Biochemist: The target is integrase, with this sequence: MSNISKHYATNKALPEHKRNQVIQSWYEPALRTLSKILAVKEANLRKINRDIKNAAVSRDEFIDALLTDHRTLRHDHASEIITSLYRAGKIRFLGRFIQMNEQGGEV

The starting antibody Fv, numbered sequentially along its heavy (H:) and light (L:) chains, is: VH: QVQLVQSGAEVKKPGASVKVSCKASGYTFTDYTTHWVRQAPGQGLEWMGYIRPNNGETKYNEKFRGKATMTSDTSASTAYMELSSLRSDDTAVYYCARLDDDTIVLDYWGQGTTVTVSS VL: DIVMTQSPSTLSASVGDRVTITCKASQDITKYVAWYQQKPGKAPKLLISDASKLQSGVPSRFSGSGSGTEFTLTISSLQPDDFATYFCQQNYIQPFTFGQGTKLEIK

Here is the predicted structure of the unmutated complex.
Amino acid sequence: MSNISKHYATNKALPEHKRNQVIQSWYEPALRTLSKILAVKEANLRKINRDIKNAAVSRDEFIDALLTDHRTLRHDHASEIITSLYRAGKIRFLGRFIQMNEQGGEV
Amino acid sequence: QVQLVQSGAEVKKPGASVKVSCKASGYTFTDYTTHWVRQAPGQGLEWMGYIRPNNGETKYNEKFRGKATMTSDTSASTAYMELSSLRSDDTAVYYCARLDDDTIVLDYWGQGTTVTVSS
Amino acid sequence: DIVMTQSPSTLSASVGDRVTITCKASQDITKYVAWYQQKPGKAPKLLISDASKLQSGVPSRFSGSGSGTEFTLTISSLQPDDFATYFCQQNYIQPFTFGQGTKLEIK
């Protein structure tokens, strides 16, 4: 198992503050994955001449992309990372669809 | 235990405004979006939008854009909704509710605030 | 916007009856329906998420089913405490929308 998978797995058994630190270390790589899959949605919208502000991915698409980019990451851990990103205000939910959340204000 | 407590009933004349408060306790207020739902007499429930106290993010159902303004005070763990230019068809019960980030449902609700707009 | 249509609008039943309330969505929303109970003068109370997942503390006589466009809420043996109005709600995509409600009256 990779060191990343071992650290995430031990995060489940760690004190809450240390588990949160491990999860937060995933923010940058997870947002990089999200940006990549959103860019595909944006490109598709451009091809059909639609507003790229509407680009969004489902939670399942984001999980699948995370598991593809990080093969030792498990489904429940990817789901936990997504929840943490949402609570930190890094992503927003449109119901079951997800967008990048880069700043406050009206969206 | 999670609790949302709303401000009391309001009676207003047309053209006035009203600000409803929603005080949260028993959870980390900034971790969750706070949503507002309207119930007019004899009508169903209507989702109005939300505020994210963490960063001030708001989203409005287009039906209520320009009517409702959602704000929060993180130091008081309180969300607010202001309704402007009140009309008689704004008479309703207004609820605040917390969104659960796993199932994306409104799992805890305030008791509701009745706003009555009459001449 | 996704329209949620409930049937029936009013249902009269006796204690001990099995009752079923139906909700239809104007488009495929997979399983993303919640059910709420509302008693007069009270806020809605969450019963079911994801079409069939019972909320903690909700009696097991409540169940939900369905996928795609058609969903049901079932009370297997009606109790006096179940006299209320029931709403379905889609949380597939914002704006979230509710059914018009079903008033359950006990004879």

Structural biologist: All structures and outcomes here are computed rather than measured, so real binding may differ.

Biochemist: The first trial changes Y to W at position H:32 and T to Y at H:58. Does the antibody stick better?

Structural biologist: No, predicted binding stays roughly where it is. Either ring at H:32 only grazes target R87. H:Y58 keeps the backbone hydrogen bonds to target G105 and V107 and adds packing against G105 and E106, but H:T33 loses its hydrogen bond to target Y86. The starting design remains the parent, the best so far.

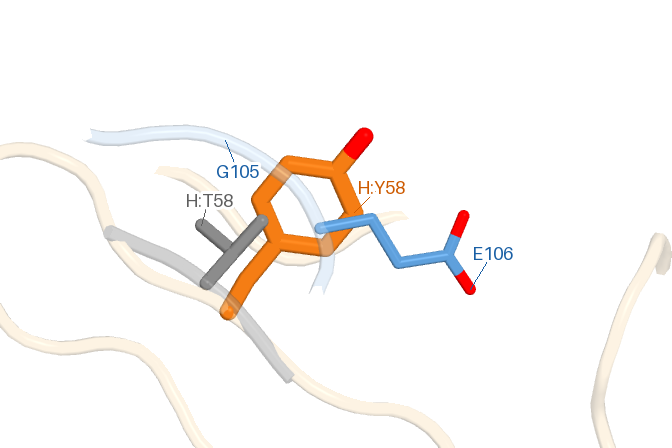
T to Y at H:58, with the old side chain gray, the new one orange, and target G105 and E106 blue. Only one of the repeated predictions is pictured each time, with dashes for its possible hydrogen bonds; the discussion ignores those that don't recur across predictions.

Biochemist: Is the variant with T to Y at H:33 and N to R at H:55 a poorer binder than the parent?

Structural biologist: Yes, it is predicted to be far poorer. In the parent, H:T33 hydrogen-bonds to target Y86 and H:N55 rests against target G104. The variant cannot be placed reliably. Larger side chains may crowd the interface, but neither change can be singled out.

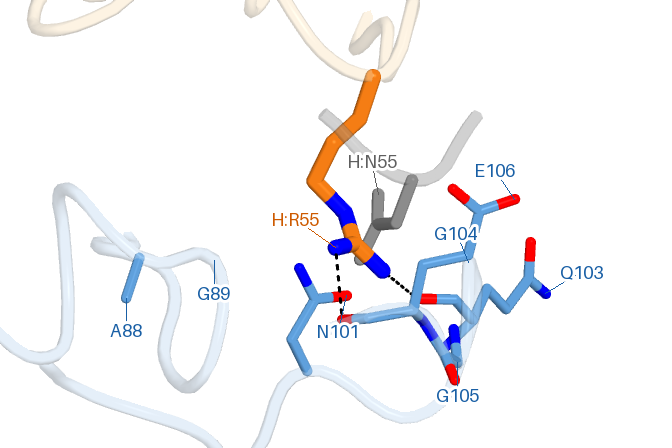
N to R at H:55, with target G89, N101 and G104.

Biochemist: Does R to M at H:52 do anything to binding at all?

Structural biologist: Yes, it greatly weakens predicted binding, leaving no trustworthy bound structure. The arginine lies against target Y86 and hydrogen-bonds to the backbone of Y86 and I91. Methionine's side chain cannot donate hydrogen bonds, which probably explains the loss.

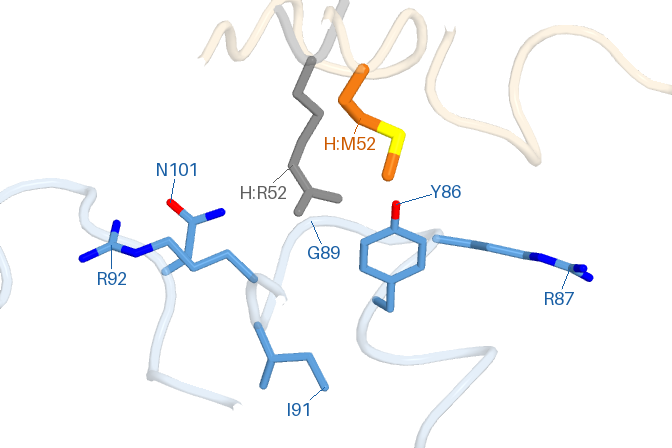
R to M at H:52, with target Y86 and I91.

Biochemist: Before I order N to V at H:54 with L to F at H:106, does the pair hurt binding?

Structural biologist: No, it is actually expected to help, and this becomes the parent. H:N54 only skims target R87, A88 and G89, whereas valine settles against A88, a reasonable match of small nonpolar groups. Neither residue at H:106 keeps steady contact with the target, though phenylalanine might support its own loop. Either change could supply the gain.

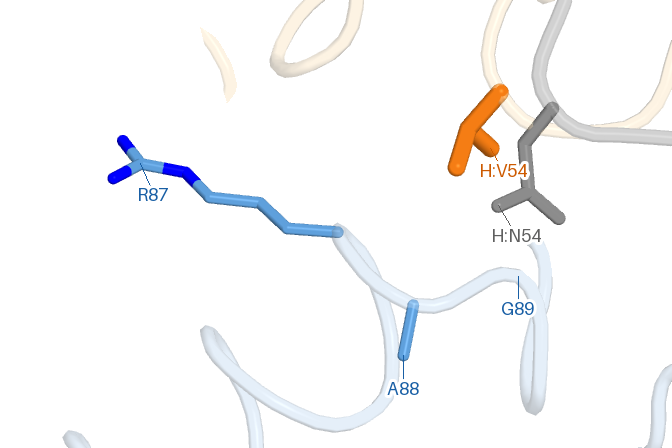
N to V at H:54, with target R87, A88 and G89.

Biochemist: Does V to I at H:54 with D to Y at H:101 improve binding, or is it a liability?

Structural biologist: It is a predicted liability. Isoleucine touches target A88 as valine does. H:Y101 spreads over target T83, Y86, R87 and F93, but gives up aspartate's salt bridge to R87. Added bulk at either position may fit poorly despite the broader contact.

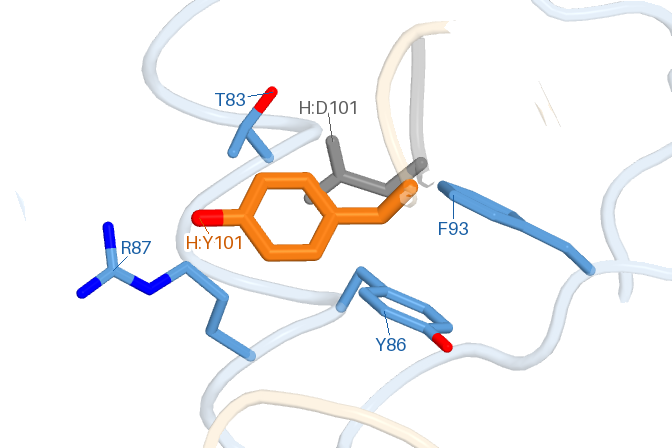
D to Y at H:101, with target T83, Y86, R87 and F93.

Biochemist: Do N to T at H:55 and E to L at H:57 make the antibody hold on better?

Structural biologist: No, modelled binding is much worse, and no dependable pose emerges. The parent's H:N55 makes only glancing contact, while H:E57 hydrogen-bonds to target N101 and lies against R92 and V107. Leucine cannot make that bond, a plausible cost, although the threonine may contribute.

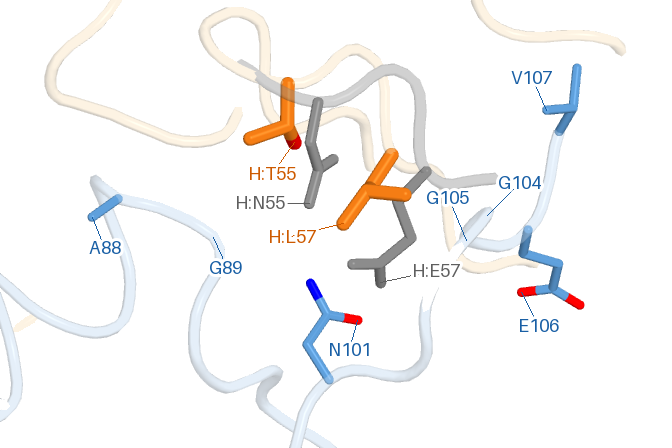
E to L at H:57 and N to T at H:55, with target N101, G104 and V107.

Biochemist: Do T to S at H:103 and N to G at L:91 give a poorer binder?

Structural biologist: Yes, a far poorer one in the prediction. H:103 loses its backbone hydrogen bond to target R96, which H:D102 picks up, while L:91 still only brushes target G95 and R96. Target F93 meets H:D101 instead of H:I104, and target V107 loses H:T58 and H:K59. This suggests that the loop around H:103 shifts unfavorably.

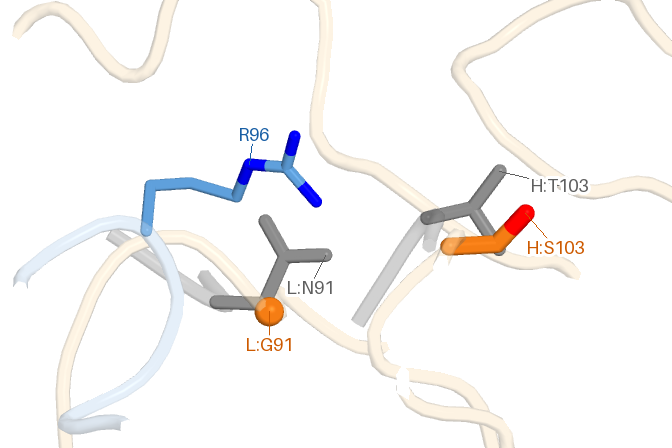
N to G at L:91 and T to S at H:103, with target R96.

Biochemist: Does T to S at H:33 with R to N at H:52 have any effect?

Structural biologist: Yes, computed binding weakens sharply, with no reliable placement on the target. In this parent H:T33 hardly meets target Y86, whereas H:R52 leans on it and bonds to the target's I91 backbone. Asparagine is probably too short to stand in, though this trial does not separate the changes.

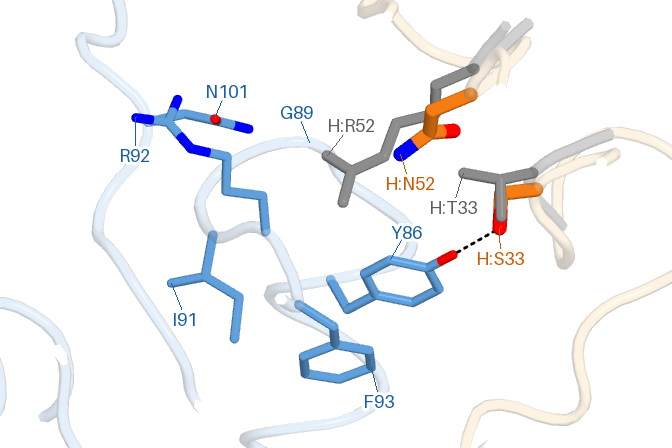
R to N at H:52 and T to S at H:33, with target Y86 and I91.

Biochemist: Would R to K at H:52 with D to S at H:101 hurt binding?

Structural biologist: Yes, predicted binding suffers badly, even though lysine bonds to the backbone of target Y86 and I91. H:S101 still touches Y86 but lacks the salt bridge to target R87, while H:D102 gains one to target R59. H:V54, H:E57 and H:T58 lose interactions with target A88, N101 and V107, respectively. Keeping the positive charge apparently cannot preserve the wider fit in this pairing.

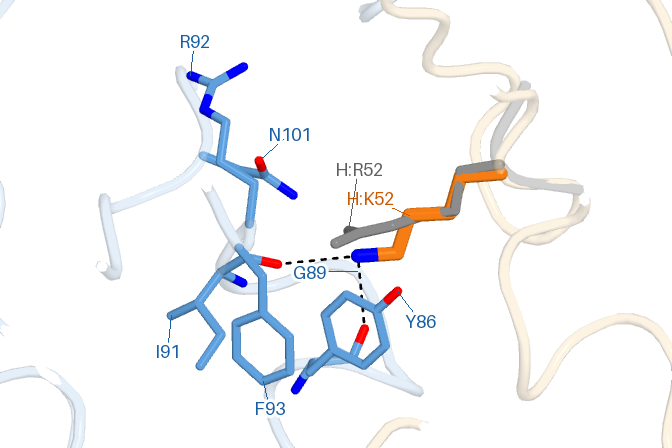
R to K at H:52, with target Y86, I91 and N101.

Biochemist: Is E to D at H:57 an improvement or a liability?

Structural biologist: A liability, by the prediction. Aspartate keeps the hydrogen bond to target N101 but loses the packing against R92 and V107, and H:T58 and H:K59 also let go of V107. Since the charge is unchanged, glutamate's extra reach seems to matter.

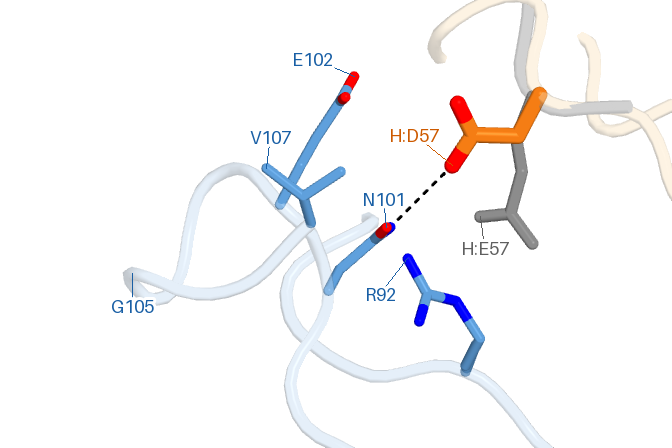
E to D at H:57, with target R92, N101 and V107.

Biochemist: Does D to P at H:101 make the antibody stick better?

Structural biologist: Yes, predicted binding improves, and this becomes the parent. Proline stays against target Y86 while giving up the salt bridge to R87. Neighboring H:D102 gains a salt bridge to target R59 and a hydrogen bond to T83, though H:V54 slips off target A88. Proline restricts the backbone, so it may hold the loop in a shape that suits this helical surface.

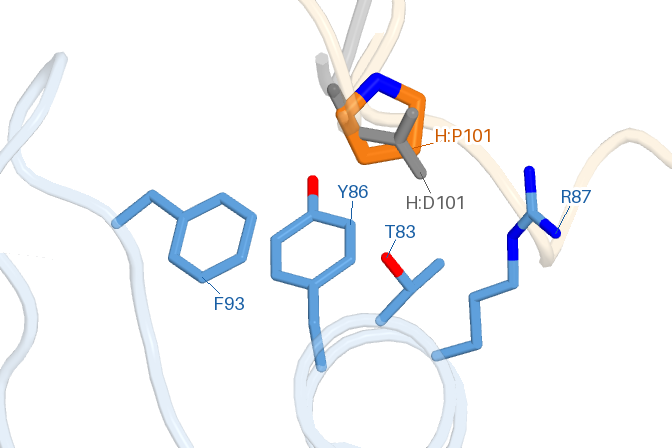
D to P at H:101, with target T83, Y86 and R87.

Biochemist: Is the variant with Y to N at L:92 and F to M at L:96 a poorer binder?

Structural biologist: Yes, it is expected to be poorer. L:N92 keeps the backbone hydrogen bond with target R96 but loses tyrosine's contact with F97, and L:M96 no longer covers target G95. L:D50 also loses its salt bridge to target R96. New heavy-chain packing against target Y86 and R92 does not compensate. Flat aromatic rings may suit the target's G95 to F97 loop better.

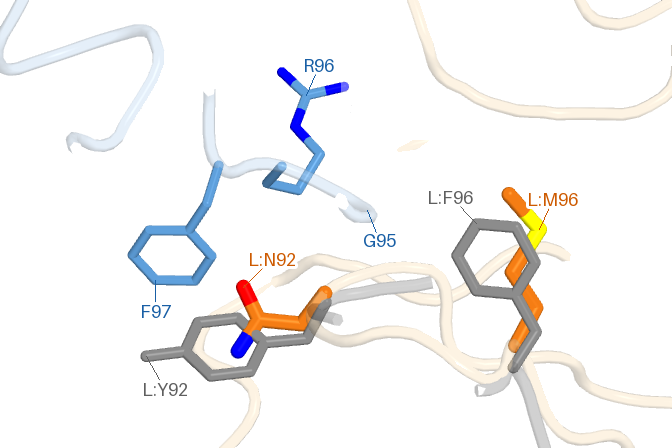
Y to N at L:92 and F to M at L:96, with target G95, R96 and F97.

Biochemist: Does V to D at H:54 affect binding at all?

Structural biologist: Yes, modelled binding falls steeply. Valine only grazes target R87 and G89, and aspartate only R87, but H:R52 loses its hydrogen bond to the target's I91 backbone. The new negative charge may draw that arginine out of position.

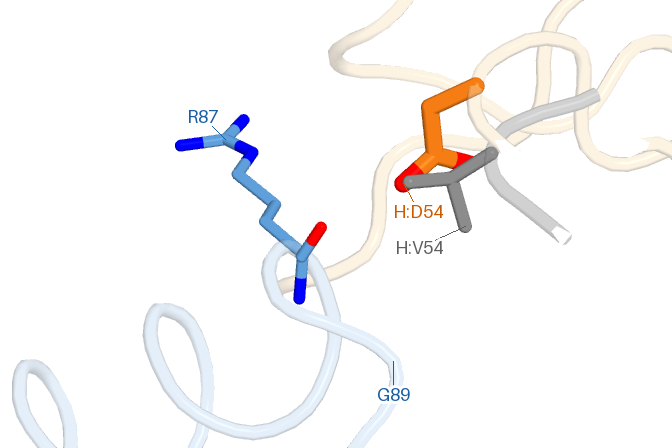
V to D at H:54, with target R87 and G89.

Biochemist: If I order R to L at H:52 with N to D at L:91, does binding suffer?

Structural biologist: Yes, severely, according to the prediction. L:D91 turns a faint contact with target R96 into a salt bridge, but H:L52 loses the hydrogen bonds to the target backbone and scarcely reaches Y86. H:E57 and H:T58 also lose contacts with the target's tail. The missing arginine is the likelier cause, given the methionine result.

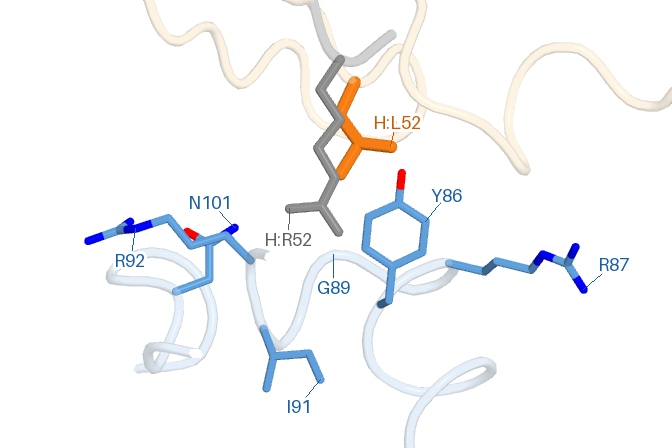
R to L at H:52, with target Y86, G89 and I91.

Biochemist: Does V to S at H:54 with T to E at H:103 help, or is it a liability?

Structural biologist: Neither; it is predicted to be neutral, so the parent stays. Serine, like valine, only brushes target R87. H:E103 retains the hydrogen bond to target R96, which uses the antibody's backbone and so need not require threonine. H:T33 gains packing against target Y86, while H:D102 loses its salt bridge to target R59.

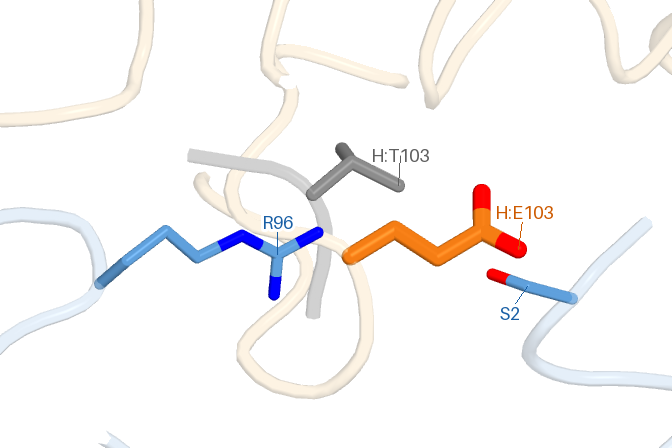
T to E at H:103, with target S2 and R96.

Biochemist: Do T to S at H:33 and G to S at H:56 tighten binding?

Structural biologist: Yes, computed binding improves, and both changes enter the parent. H:S33 hydrogen-bonds to target Y86, which threonine hardly touches here. H:56 loses a faint contact with target G105, and H:D102 loses its salt bridge to target R59. The smaller serine may aim its hydroxyl better when H:R52 is present, unlike in its earlier pairing, but H:S56 could also contribute.

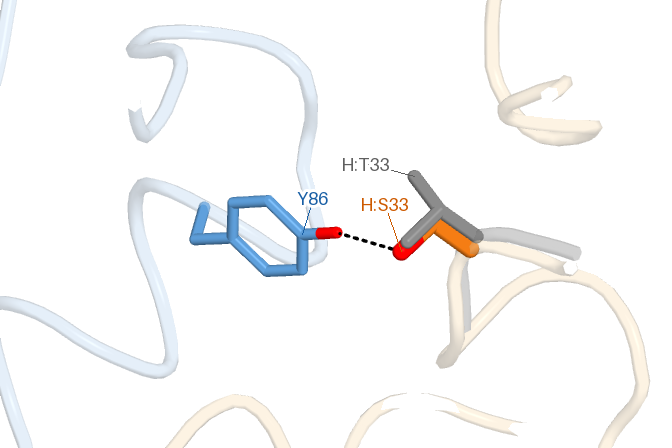
T to S at H:33, with target Y86.

Biochemist: Does V to Y at H:54 give a poorer binder than the parent?

Structural biologist: Yes, it is predicted to be far poorer. Where valine only skims the target, tyrosine presses against A88 and G89 and hydrogen-bonds to the A88 backbone. However, H:S33 loses its bond to target Y86, and H:E57 leaves target R92. The large ring seems to gain its contacts at its neighbors' expense.

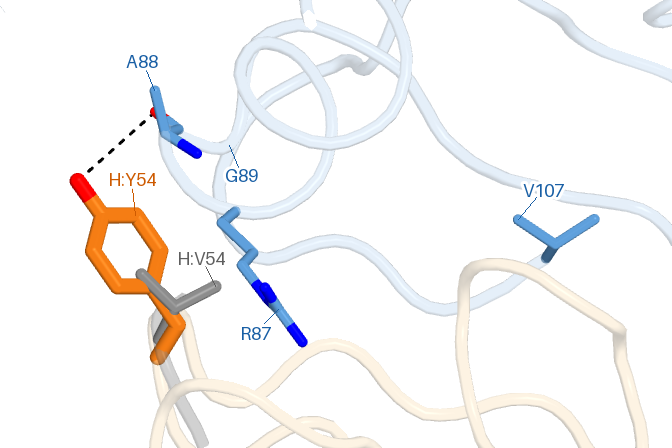
V to Y at H:54, with target R87, A88 and G89.

Biochemist: Which design is best overall?

Structural biologist: The one carrying H:S33, H:V54, H:S56, H:P101 and H:F106, which has a confidently modelled interface and is predicted to bind far better than the start: VH: QVQLVQSGAEVKKPGASVKVSCKASGYTFTDYSTHWVRQAPGQGLEWMGYIRPVNSETKYNEKFRGKATMTSDTSASTAYMELSSLRSDDTAVYYCARLDPDTIVFDYWGQGTTVTVSS VL: DIVMTQSPSTLSASVGDRVTITCKASQDITKYVAWYQQKPGKAPKLLISDASKLQSGVPSRFSGSGSGTEFTLTISSLQPDDFATYFCQQNYIQPFTFGQGTKLEIK

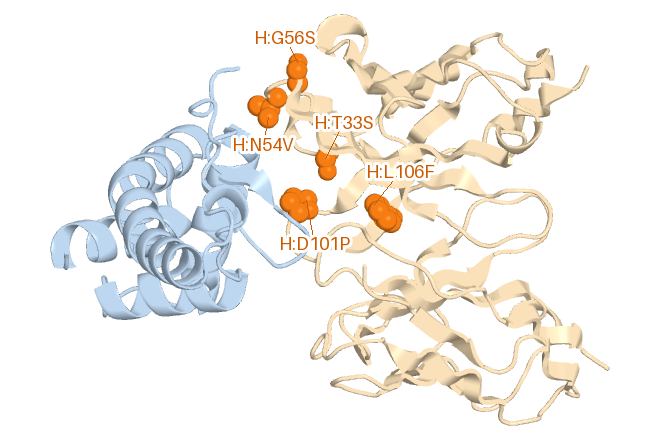
The final complex, with the target pale blue, the binder pale orange, and side chains that differ from the start as orange spheres.

Biochemist: What does this target want from a binder?

Structural biologist: The predictions favor surrounding target Y86 with arginine at H:52, which also bonds to the target backbone, a small hydroxyl at H:33, and proline at H:101. Alongside them, H:D102 bonds to target T83, H:D31 and H:Y32 meet target R87, and a long glutamate at H:57 reaches target R92. The early contacts with the target's tail are absent from the final interface.

Along target F93 to F97, they favor backbone hydrogen bonds involving H:T103, L:Y92 and L:Q94, nonpolar packing from H:I104 and L:I93, and aromatic rings at L:92 and L:96, although those rings are tested only together.

They argue against replacing H:R52, shortening H:E57, or putting a negative charge or large ring at H:54, where a small, uncharged side chain appears to fit best. An added contact is not expected to pay if it disturbs these interactions.